# Substitutions in a minibinder against Helicobacter RbfA

The target is the 30S ribosome-binding factor RbfA from Helicobacter, a protein that helps the small ribosomal subunit mature.

Target sequence: MRDRTKILQARKEAFLLEIISGAMTNLDDDRLNTLEIIAVKCSKGKHDAKIFVNASDITKQEQTQILNAFNKAKHLLKEYVLSATSWYHSPNFTLVFDDSLQIQNRLDDIFKQIHAKDSKGN

Starting binder, 94 residues: PPMSPRERARRRAEILAAREVLKKRIAQFKDVLAEYRRAKADGDADPEEAASLKRILKRFYNLFKRFVAKYPEDPVIKEMLKDILKELEKILAE

The two are predicted to dock like this:
């Protein structure tokens, strides 16, 4: 039962990833249409979906600008999803910037500072 | 195994649609490239202006690589992007 639910969820999320990637590329805003979509994660009830985008080439200031543009274009994304599926309702989409590599580099820097402090204290 | 006739027709339609989207993205890319070159040539331009445009150009580069990777059987998409990818590689190496 649990494994079947995970398979169905994964299929839905992979399907949404394909649909959302196509929809975003179709927008006429280069802040949105060049974003690399890494994954789409849906809530259990299909009411909400998070769109994870690669943030490695996007500053925090640019992230704010992209969020504003996305919120203005969100209804077009929902219309695209409904037209590409047989669903009665589209999830509410939220962008999430994935900067995991940047965060890991900052942790590595902190760790190096701790090690350098320990070495010097010896 | 070989695709069914229905699957081949769907793939062909997908490729034709991708070519049309790509034409629009190339036009947008060319506008950004022109802005970048003006900012680089202008001795008084804010260095952050050129840097932010270069980040947008890098996103186009990665987008175009994804188009080629998604439709490897289509020589038209490959030809549309061949010179653009070479140019972007030079710019991003600067």
């Amino acid at each position: 039962m649990r494994d079947r639910t995970k398979i169905l969820q994964a299929r839905k999320e992979a399907f949404l990833l394909e649909i959302i990637s196509g929809a975003m590329t179709n927008l006429d805003d280069d802040r949105l249409n060049t974003l690399e979509i890494i994954a789409v994660k849906c809530s259990k009830g299909k009411h909400d979906a998070k769109i994870f985008v690669n943030a490695s080439d996007i500053t925090k200031q640019e992230q704010t600008q992209i969020l504003n543009a996305f919120n203005k274009a969100k209804h077009l994304l929902k219309e695209y999803v409904l037209s590409a599926t047989s669903w009665y309702h589209s999830p509410n989409f939220t962008l999430v910037f994935d900067d995991s590599l940047q965060i890991q580099n900052r942790l590595d820097d902190i760790f190096k500072q701790i090690h350098a402090k320990d070495s010097k204290g010896n | 195994p070989p695709m069914s006739p229905r699957e081949r027709a769907r793939r062909r339609a997908e490729i034709l649609a991708a070519r049309e989207v790509l034409k629009k993205r190339i036009a947008q890319f060319k506008d950004v490239l022109a802005e970048y070159r003006r900012a680089k040539a202008d001795g008084d331009a804010d260095p952050e202006e050129a840097a932010s445009l270069k980040r947008i150009l890098k996103r186009f580069y990665n987008l175009f690589k994804r188009f080629v990777a998604k439709y490897p059987e289509d020589p038209v998409i490959k030809e549309m992007l061949k010179d653009i990818l070479k140019e972007l590689e030079k710019i991003l190496a600067e």

The site on RbfA is polar and strongly acidic. One part takes in E18 and the helices and loops from T25 to E36, including the carboxylates of D28 and D30. The other consists of the loop residues D57, I58 and T59, with E62 on the helix that follows.

The binder starts with two helices against this surface. On helix 1, V21, R25 and Q28 meet the target between T25 and N33. On helix 2, R55, K58 and R59 face the target's D57 loop, F60 and L63 lie on its T34, and R66, F67 and K70 reach its E36, T25 and E18, respectively.

All structures here are computational predictions, and all outcomes are computed at their interfaces rather than measured. Each mutant is built on the working design, the best so far, and compared with it.

## The surface from target T25 to T34

Following V21W, the target is predicted to be bound worse than by the starting design. The binder's valine rests against target T25, whereas the tryptophan mutant cannot be placed reliably on the target. The indole may be too bulky to fit against this target helix.

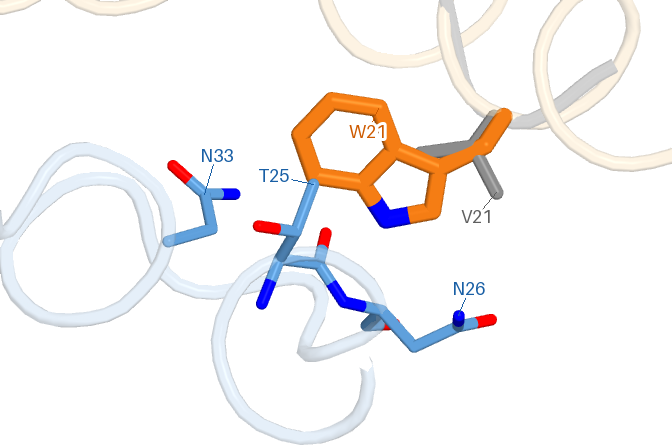
V21W laid onto the earlier design's pose, with the old side chain in gray, the new one in orange and target T25, N26 and N33 in blue. Dashes in these pictures mark polar contacts in a single prediction; the text goes by what most predictions agree on, which may be fewer bonds.

The binder is altered by L63H, and its predicted grip on the target loosens. Leucine lies against target T34, and with histidine the binding arrangement becomes uncertain. A polar ring is plausibly a poorer partner for threonine's methyl group.

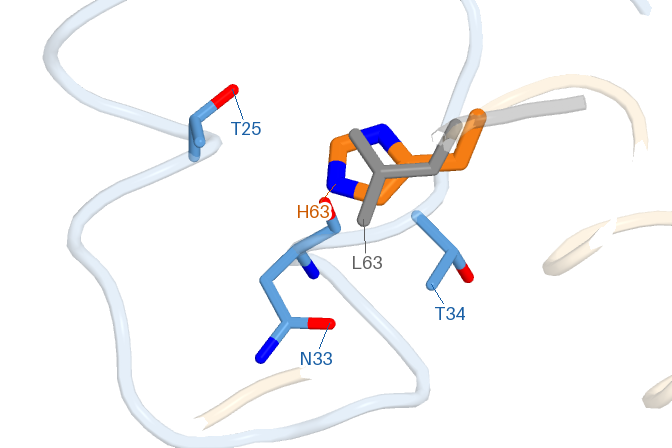
L63H with target T25, N33 and T34.

The computed outcome of R25N/Q28R is a loss of binding. Binder R25 hydrogen-bonds to the backbone of target T25 and L27, forms a salt bridge with D28 and leans on N33. Binder Q28 hydrogen-bonds to target N33 and the D28 backbone. The mutant gives no dependable complex. Asparagine lacks arginine's reach and charge, a likely cost, but the two substitutions cannot be judged separately.

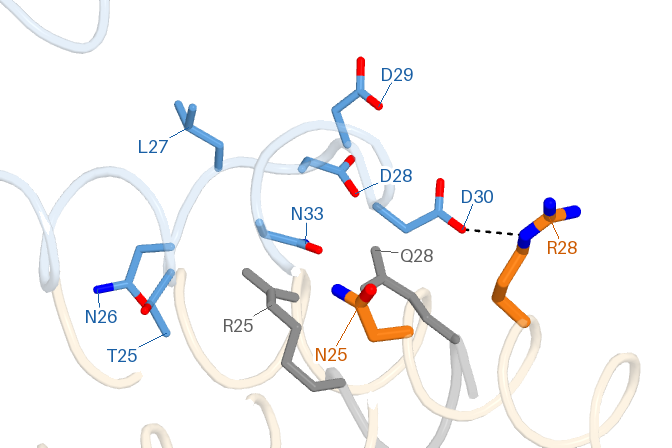
R25N/Q28R with target residues T25 through D30 and N33.

For Q28K, the predicted binding outlook is strongly positive. The glutamine's hydrogen bonds to target D28 and N33 give way to a lysine lying against target D30. A positive charge probably suits this acidic patch better than a neutral amide, although no salt bridge appears and the contacts alone do not explain so large a gain. Q28K enters the working design.

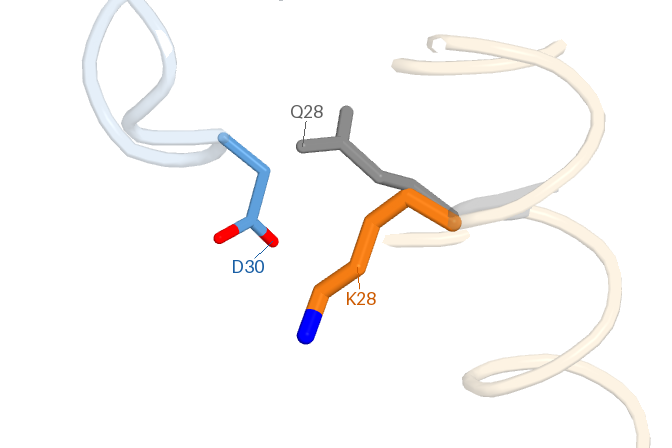
Q28K beside target D30, with the old binder laid onto the new pose.

For the V21L/F60Y mutant, the modelled interface binds far better. Binder V21 only grazes target T25 and N26 in the working design, while the longer leucine settles against both. Binder Y60 keeps the phenylalanine's packing against target D30 and T34 and adds a hydrogen bond to D30, as its hydroxyl allows. Binder R25 also gains a hydrogen bond to the target's N26 backbone. Either substitution or both could account for the gain, and both are carried forward.

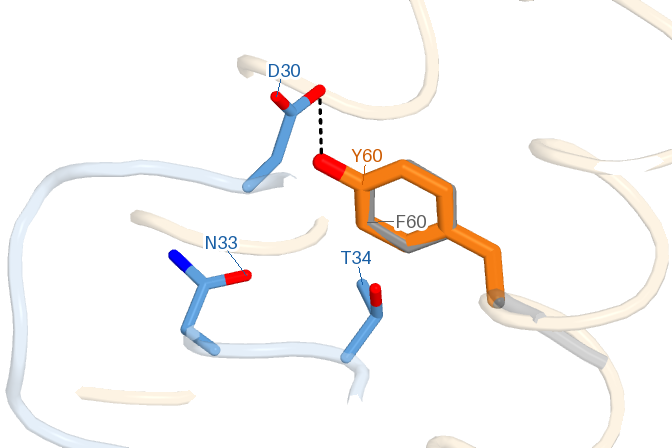
F60Y with target D30, N33 and T34.

## Contacts with target E36 and T25

Following R66M, the target is expected to be bound far worse than by the working design. Binder R66 lies along target E36, pairs with its charge and hydrogen-bonds to the backbone of T34 and L35. Methionine makes no lasting contact, presumably because it has neither charge nor side-chain hydrogen-bond donors. Elsewhere, binder R25 loses its bond to target N26, and binder Y60 its packing against target D30.

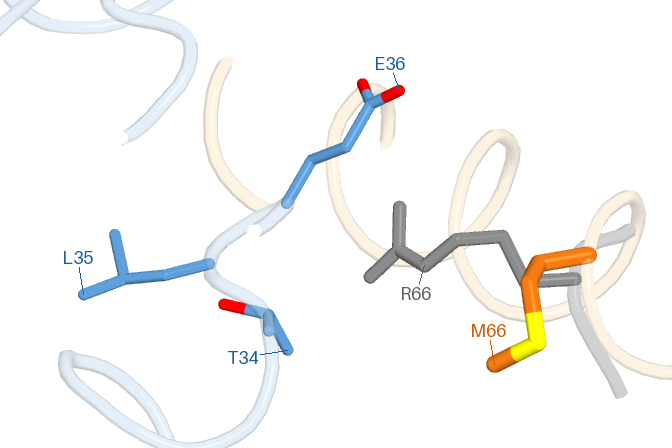
R66M with target T34, L35 and E36.

Altering the binder by L21R greatly loosens its predicted grip. Leucine fits against target T25 and N26, but the arginine mutant finds no convincing placement. Even on an acidic target, this position seems to call for a nonpolar side chain of moderate size.

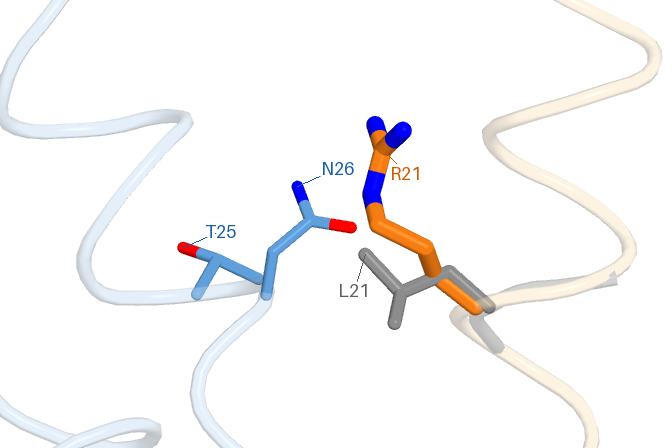
L21R laid onto the earlier design's pose, with target T25 and N26.

The outcome of R66L/F67I is a large predicted loss of binding. The pair removes the arginine that engages target T34, L35 and E36, along with the ring that covers target T25. The new complex is too uncertain for its contacts to be read. Given R66M, losing the arginine could be enough, so the effect of F67I is unresolved.

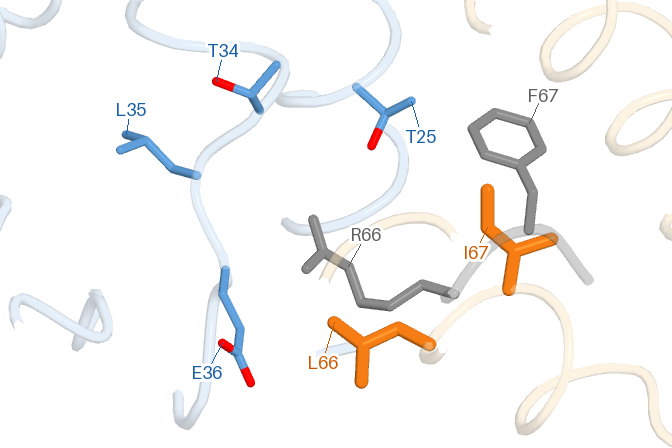
R66L/F67I with target T25, T34, L35 and E36.

## Helix 2 beside target E62 and D30

For S52H, the predicted binding outlook is neutral. Serine hardly reaches target E62, while histidine rests against it and forms a hydrogen bond. Meanwhile, binder R66 loses its salt bridge to target E36, so the two changes may cancel. The working design keeps S52.

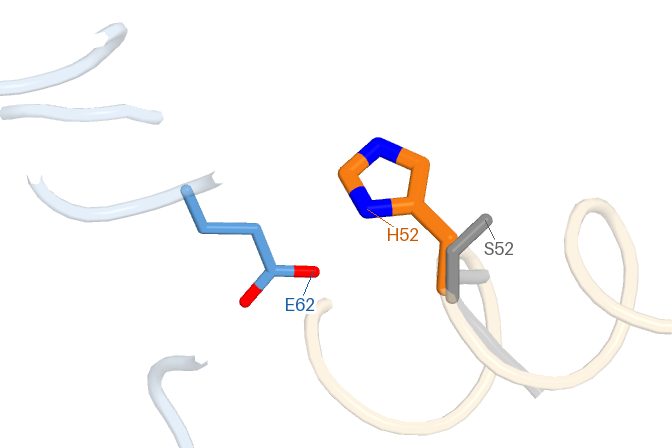
S52H beside target E62, with the old binder laid onto the new pose.

For the I56L mutant, the interface is predicted to bind better. Isoleucine only brushes target D30, whereas leucine, branching one carbon farther out, sits against it. Binder K28 shifts from simple packing to a salt bridge with the same aspartate. This closer fit apparently outweighs two possible costs: binder L63 leaves target T34, and binder E48 approaches the like charge of target E62. I56L joins V21L, Q28K and F60Y in the working design.

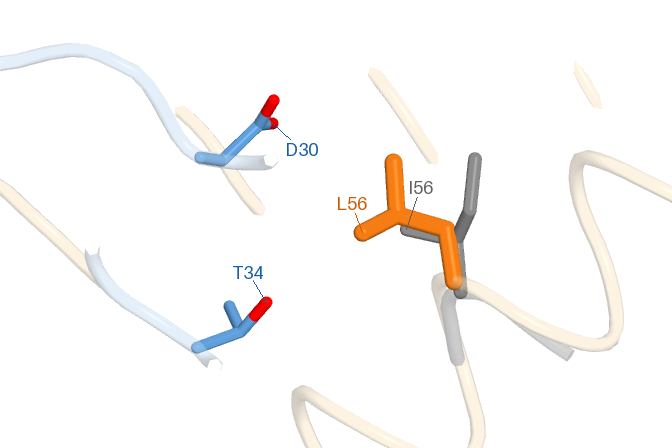
I56L with target D30 and T34.

## The acidic patch at target D28 and D30

Following R25A, the target is predicted to be held far more weakly. By now binder R25 hydrogen-bonds to the backbone of target T25, N26 and L27, besides pairing with D28 and resting on N33. A methyl group can supply none of those polar contacts, which probably explains why the alanine mutant has no well-defined bound position.

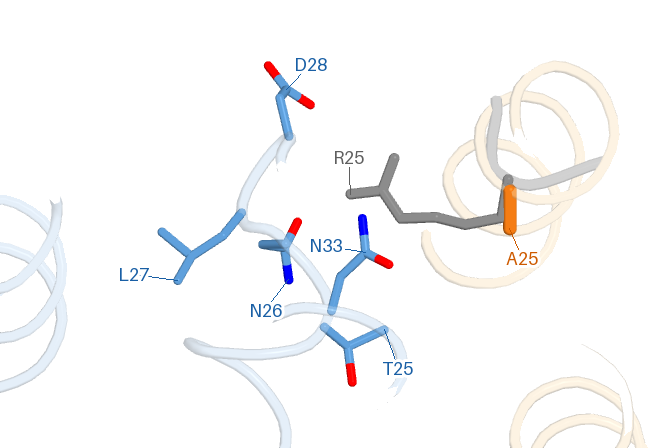
R25A laid onto the earlier design's pose, with target T25, N26, L27, D28 and N33.

The binder is altered by R25H/K28H, and its modelled grip weakens. Binder H25 keeps the hydrogen bond to the target's T25 backbone and touches T25 and N33, while binder H28 merely skims target D28. The salt bridges to target D28 and D30 both disappear. Histidine is shorter than either original residue and mostly uncharged, which likely suits this patch poorly, though each substitution's share is unknown.

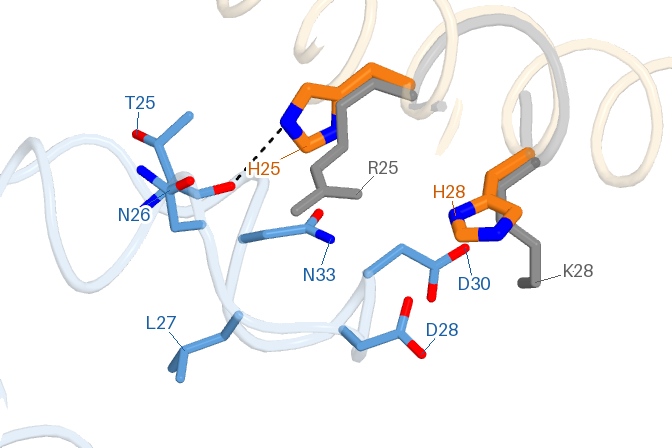
R25H/K28H with target T25, N26, L27, D28, D30 and N33.

The computed outcome of Y60E is a large loss of binding. Tyrosine hydrogen-bonds to target D30 and covers both D30 and T34, while glutamate keeps only a faint contact with T34. On helix 1, L21 loses its packing against target N26, and R25 trades its bonds to target N26 and L27 for bonds to N33. The likely causes are the missing ring and a negative charge placed near an aspartate.

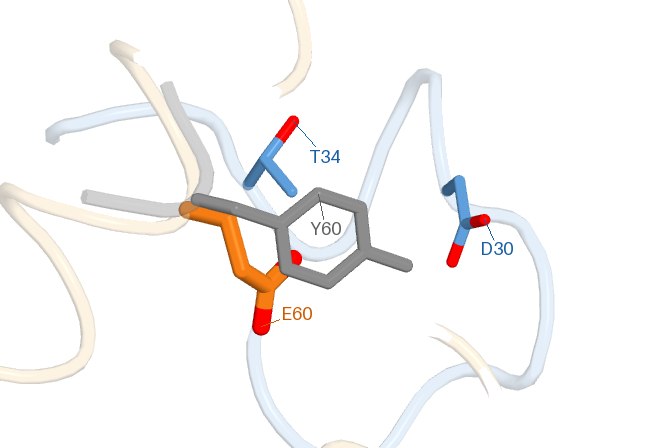
Y60E with target D30 and T34.

## The target's D57 loop and its T25 and N26 surface

For R59K, the predicted binding outlook is strongly negative. In the working design, R59 hydrogen-bonds to the backbone of target D57 and lies against I58. Lysine instead touches target T34 and forms a salt bridge with E62, and binder E48 no longer sits close to that glutamate. These changes sound favorable, so the result suggests that arginine's hold on the loop matters more than charge alone.

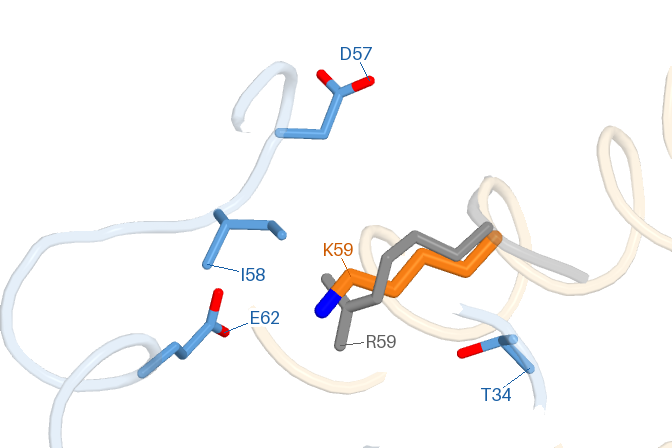
R59K with target T34, D57, I58 and E62.

For the R59Y mutant, the interface is expected to bind far worse. No trustworthy arrangement emerges to replace the arginine's contacts with target D57 and I58. Taken with the lysine result, this points to a specific need for the guanidinium group at the end of a long side chain.

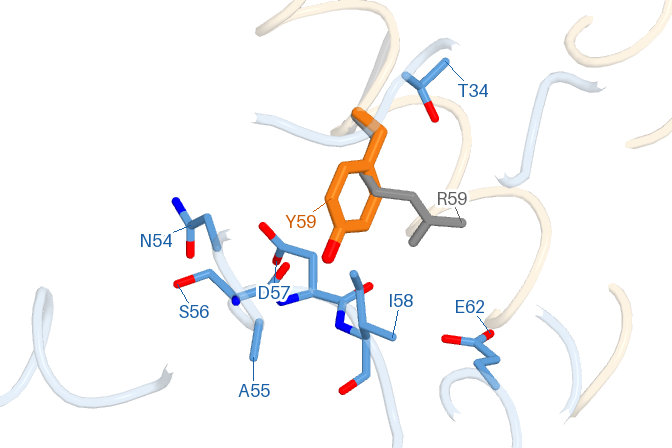
R59Y laid onto the earlier design's pose, with target T34, N54 through I58, and E62.

Following L21S/K58H, the target is predicted to be bound worse than by the working design. Serine exchanges leucine's packing against target T25 and N26 for a hydrogen bond to N26. Histidine still touches target D57, but a hydrogen bond replaces lysine's salt bridge. Binder R25 loses its bonds to the target's N26 and L27 backbone, although binder L63 returns to target T34. Lost packing and lost charge pairing may both contribute.

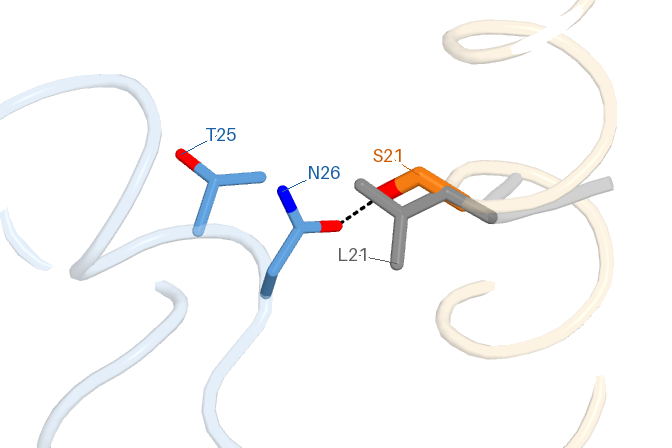
L21S with target T25 and N26.

Altering the binder by R55H/R59K sharply loosens its computed grip. Binder R55 lies on target D57 and T59 and pairs with E62, while binder R59 holds target D57 and I58. Without the two arginines, the binder's placement is in doubt. R59K alone is already very costly, so this mutant says little about R55H.

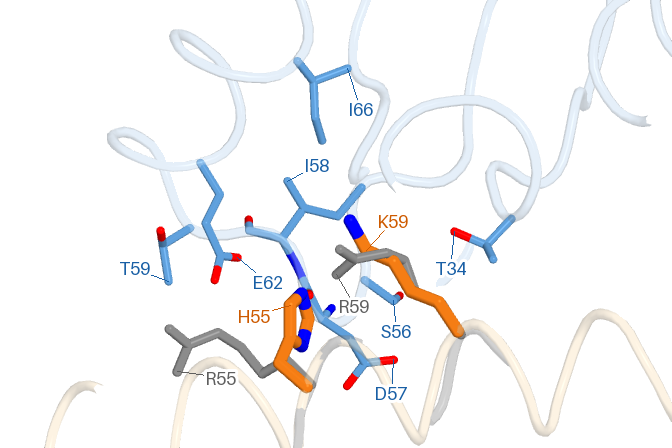
R55H/R59K laid onto the earlier design's pose, with target T34, S56 through T59, E62 and I66.

The outcome of L21A is a predicted loss of binding. Where leucine covers target T25 and N26, alanine scarcely reaches N26, and binder R25 loses its bond to that residue's backbone. New packing of binder K28 against target D30, and of binder L63 against target T34, does not compensate. Leucine's bulk appears useful in itself and may also help position the neighboring arginine.

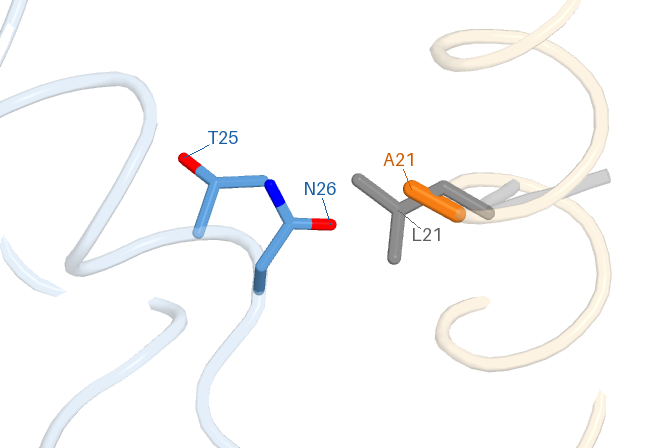
L21A with target T25 and N26.

## The whole interface

The best design overall is the starting binder with V21L/Q28K/I56L/F60Y. It is predicted to bind far better than the start, and its interface is modelled with confidence.

Final sequence: PPMSPRERARRRAEILAARELLKKRIAKFKDVLAEYRRAKADGDADPEEAASLKRLLKRYYNLFKRFVAKYPEDPVIKEMLKDILKELEKILAE

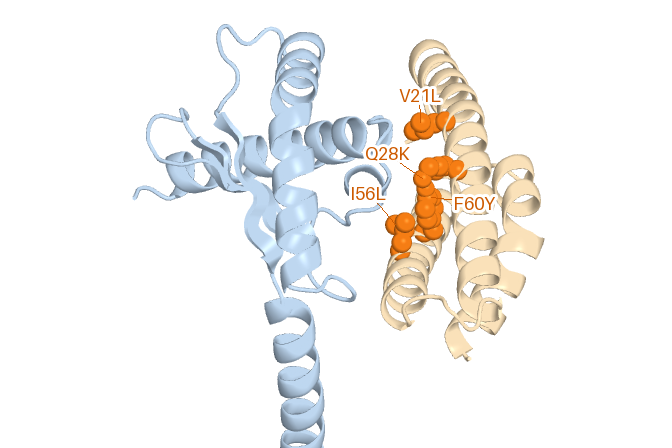
The final complex, with the target in pale blue, the binder in pale orange and the side chains that differ from the start as orange spheres.

Against this site, the predictions favor arginine at binder positions 25, 59 and 66, where it brings positive charge to an acidic surface and hydrogen-bonds to the target's backbone. Around target D30 they favor a lysine at binder position 28 for charge pairing and a leucine at 56 for packing. They also favor, as a pair, a tyrosine at 60 to bond to that aspartate and a mid-sized nonpolar leucine at 21 to cover target T25 and N26. Binder R55 and K58 supply further salt bridges and F67 further packing, though none is tested alone.

The predictions argue against replacing the arginines at binder positions 25, 59 and 66, even with lysine at 59. They also disfavor glutamate at 60, histidine at 63, and a very small, very bulky or positively charged side chain at 21. A new hydrogen bond or salt bridge is no assurance of better predicted binding when existing contacts are lost along with it.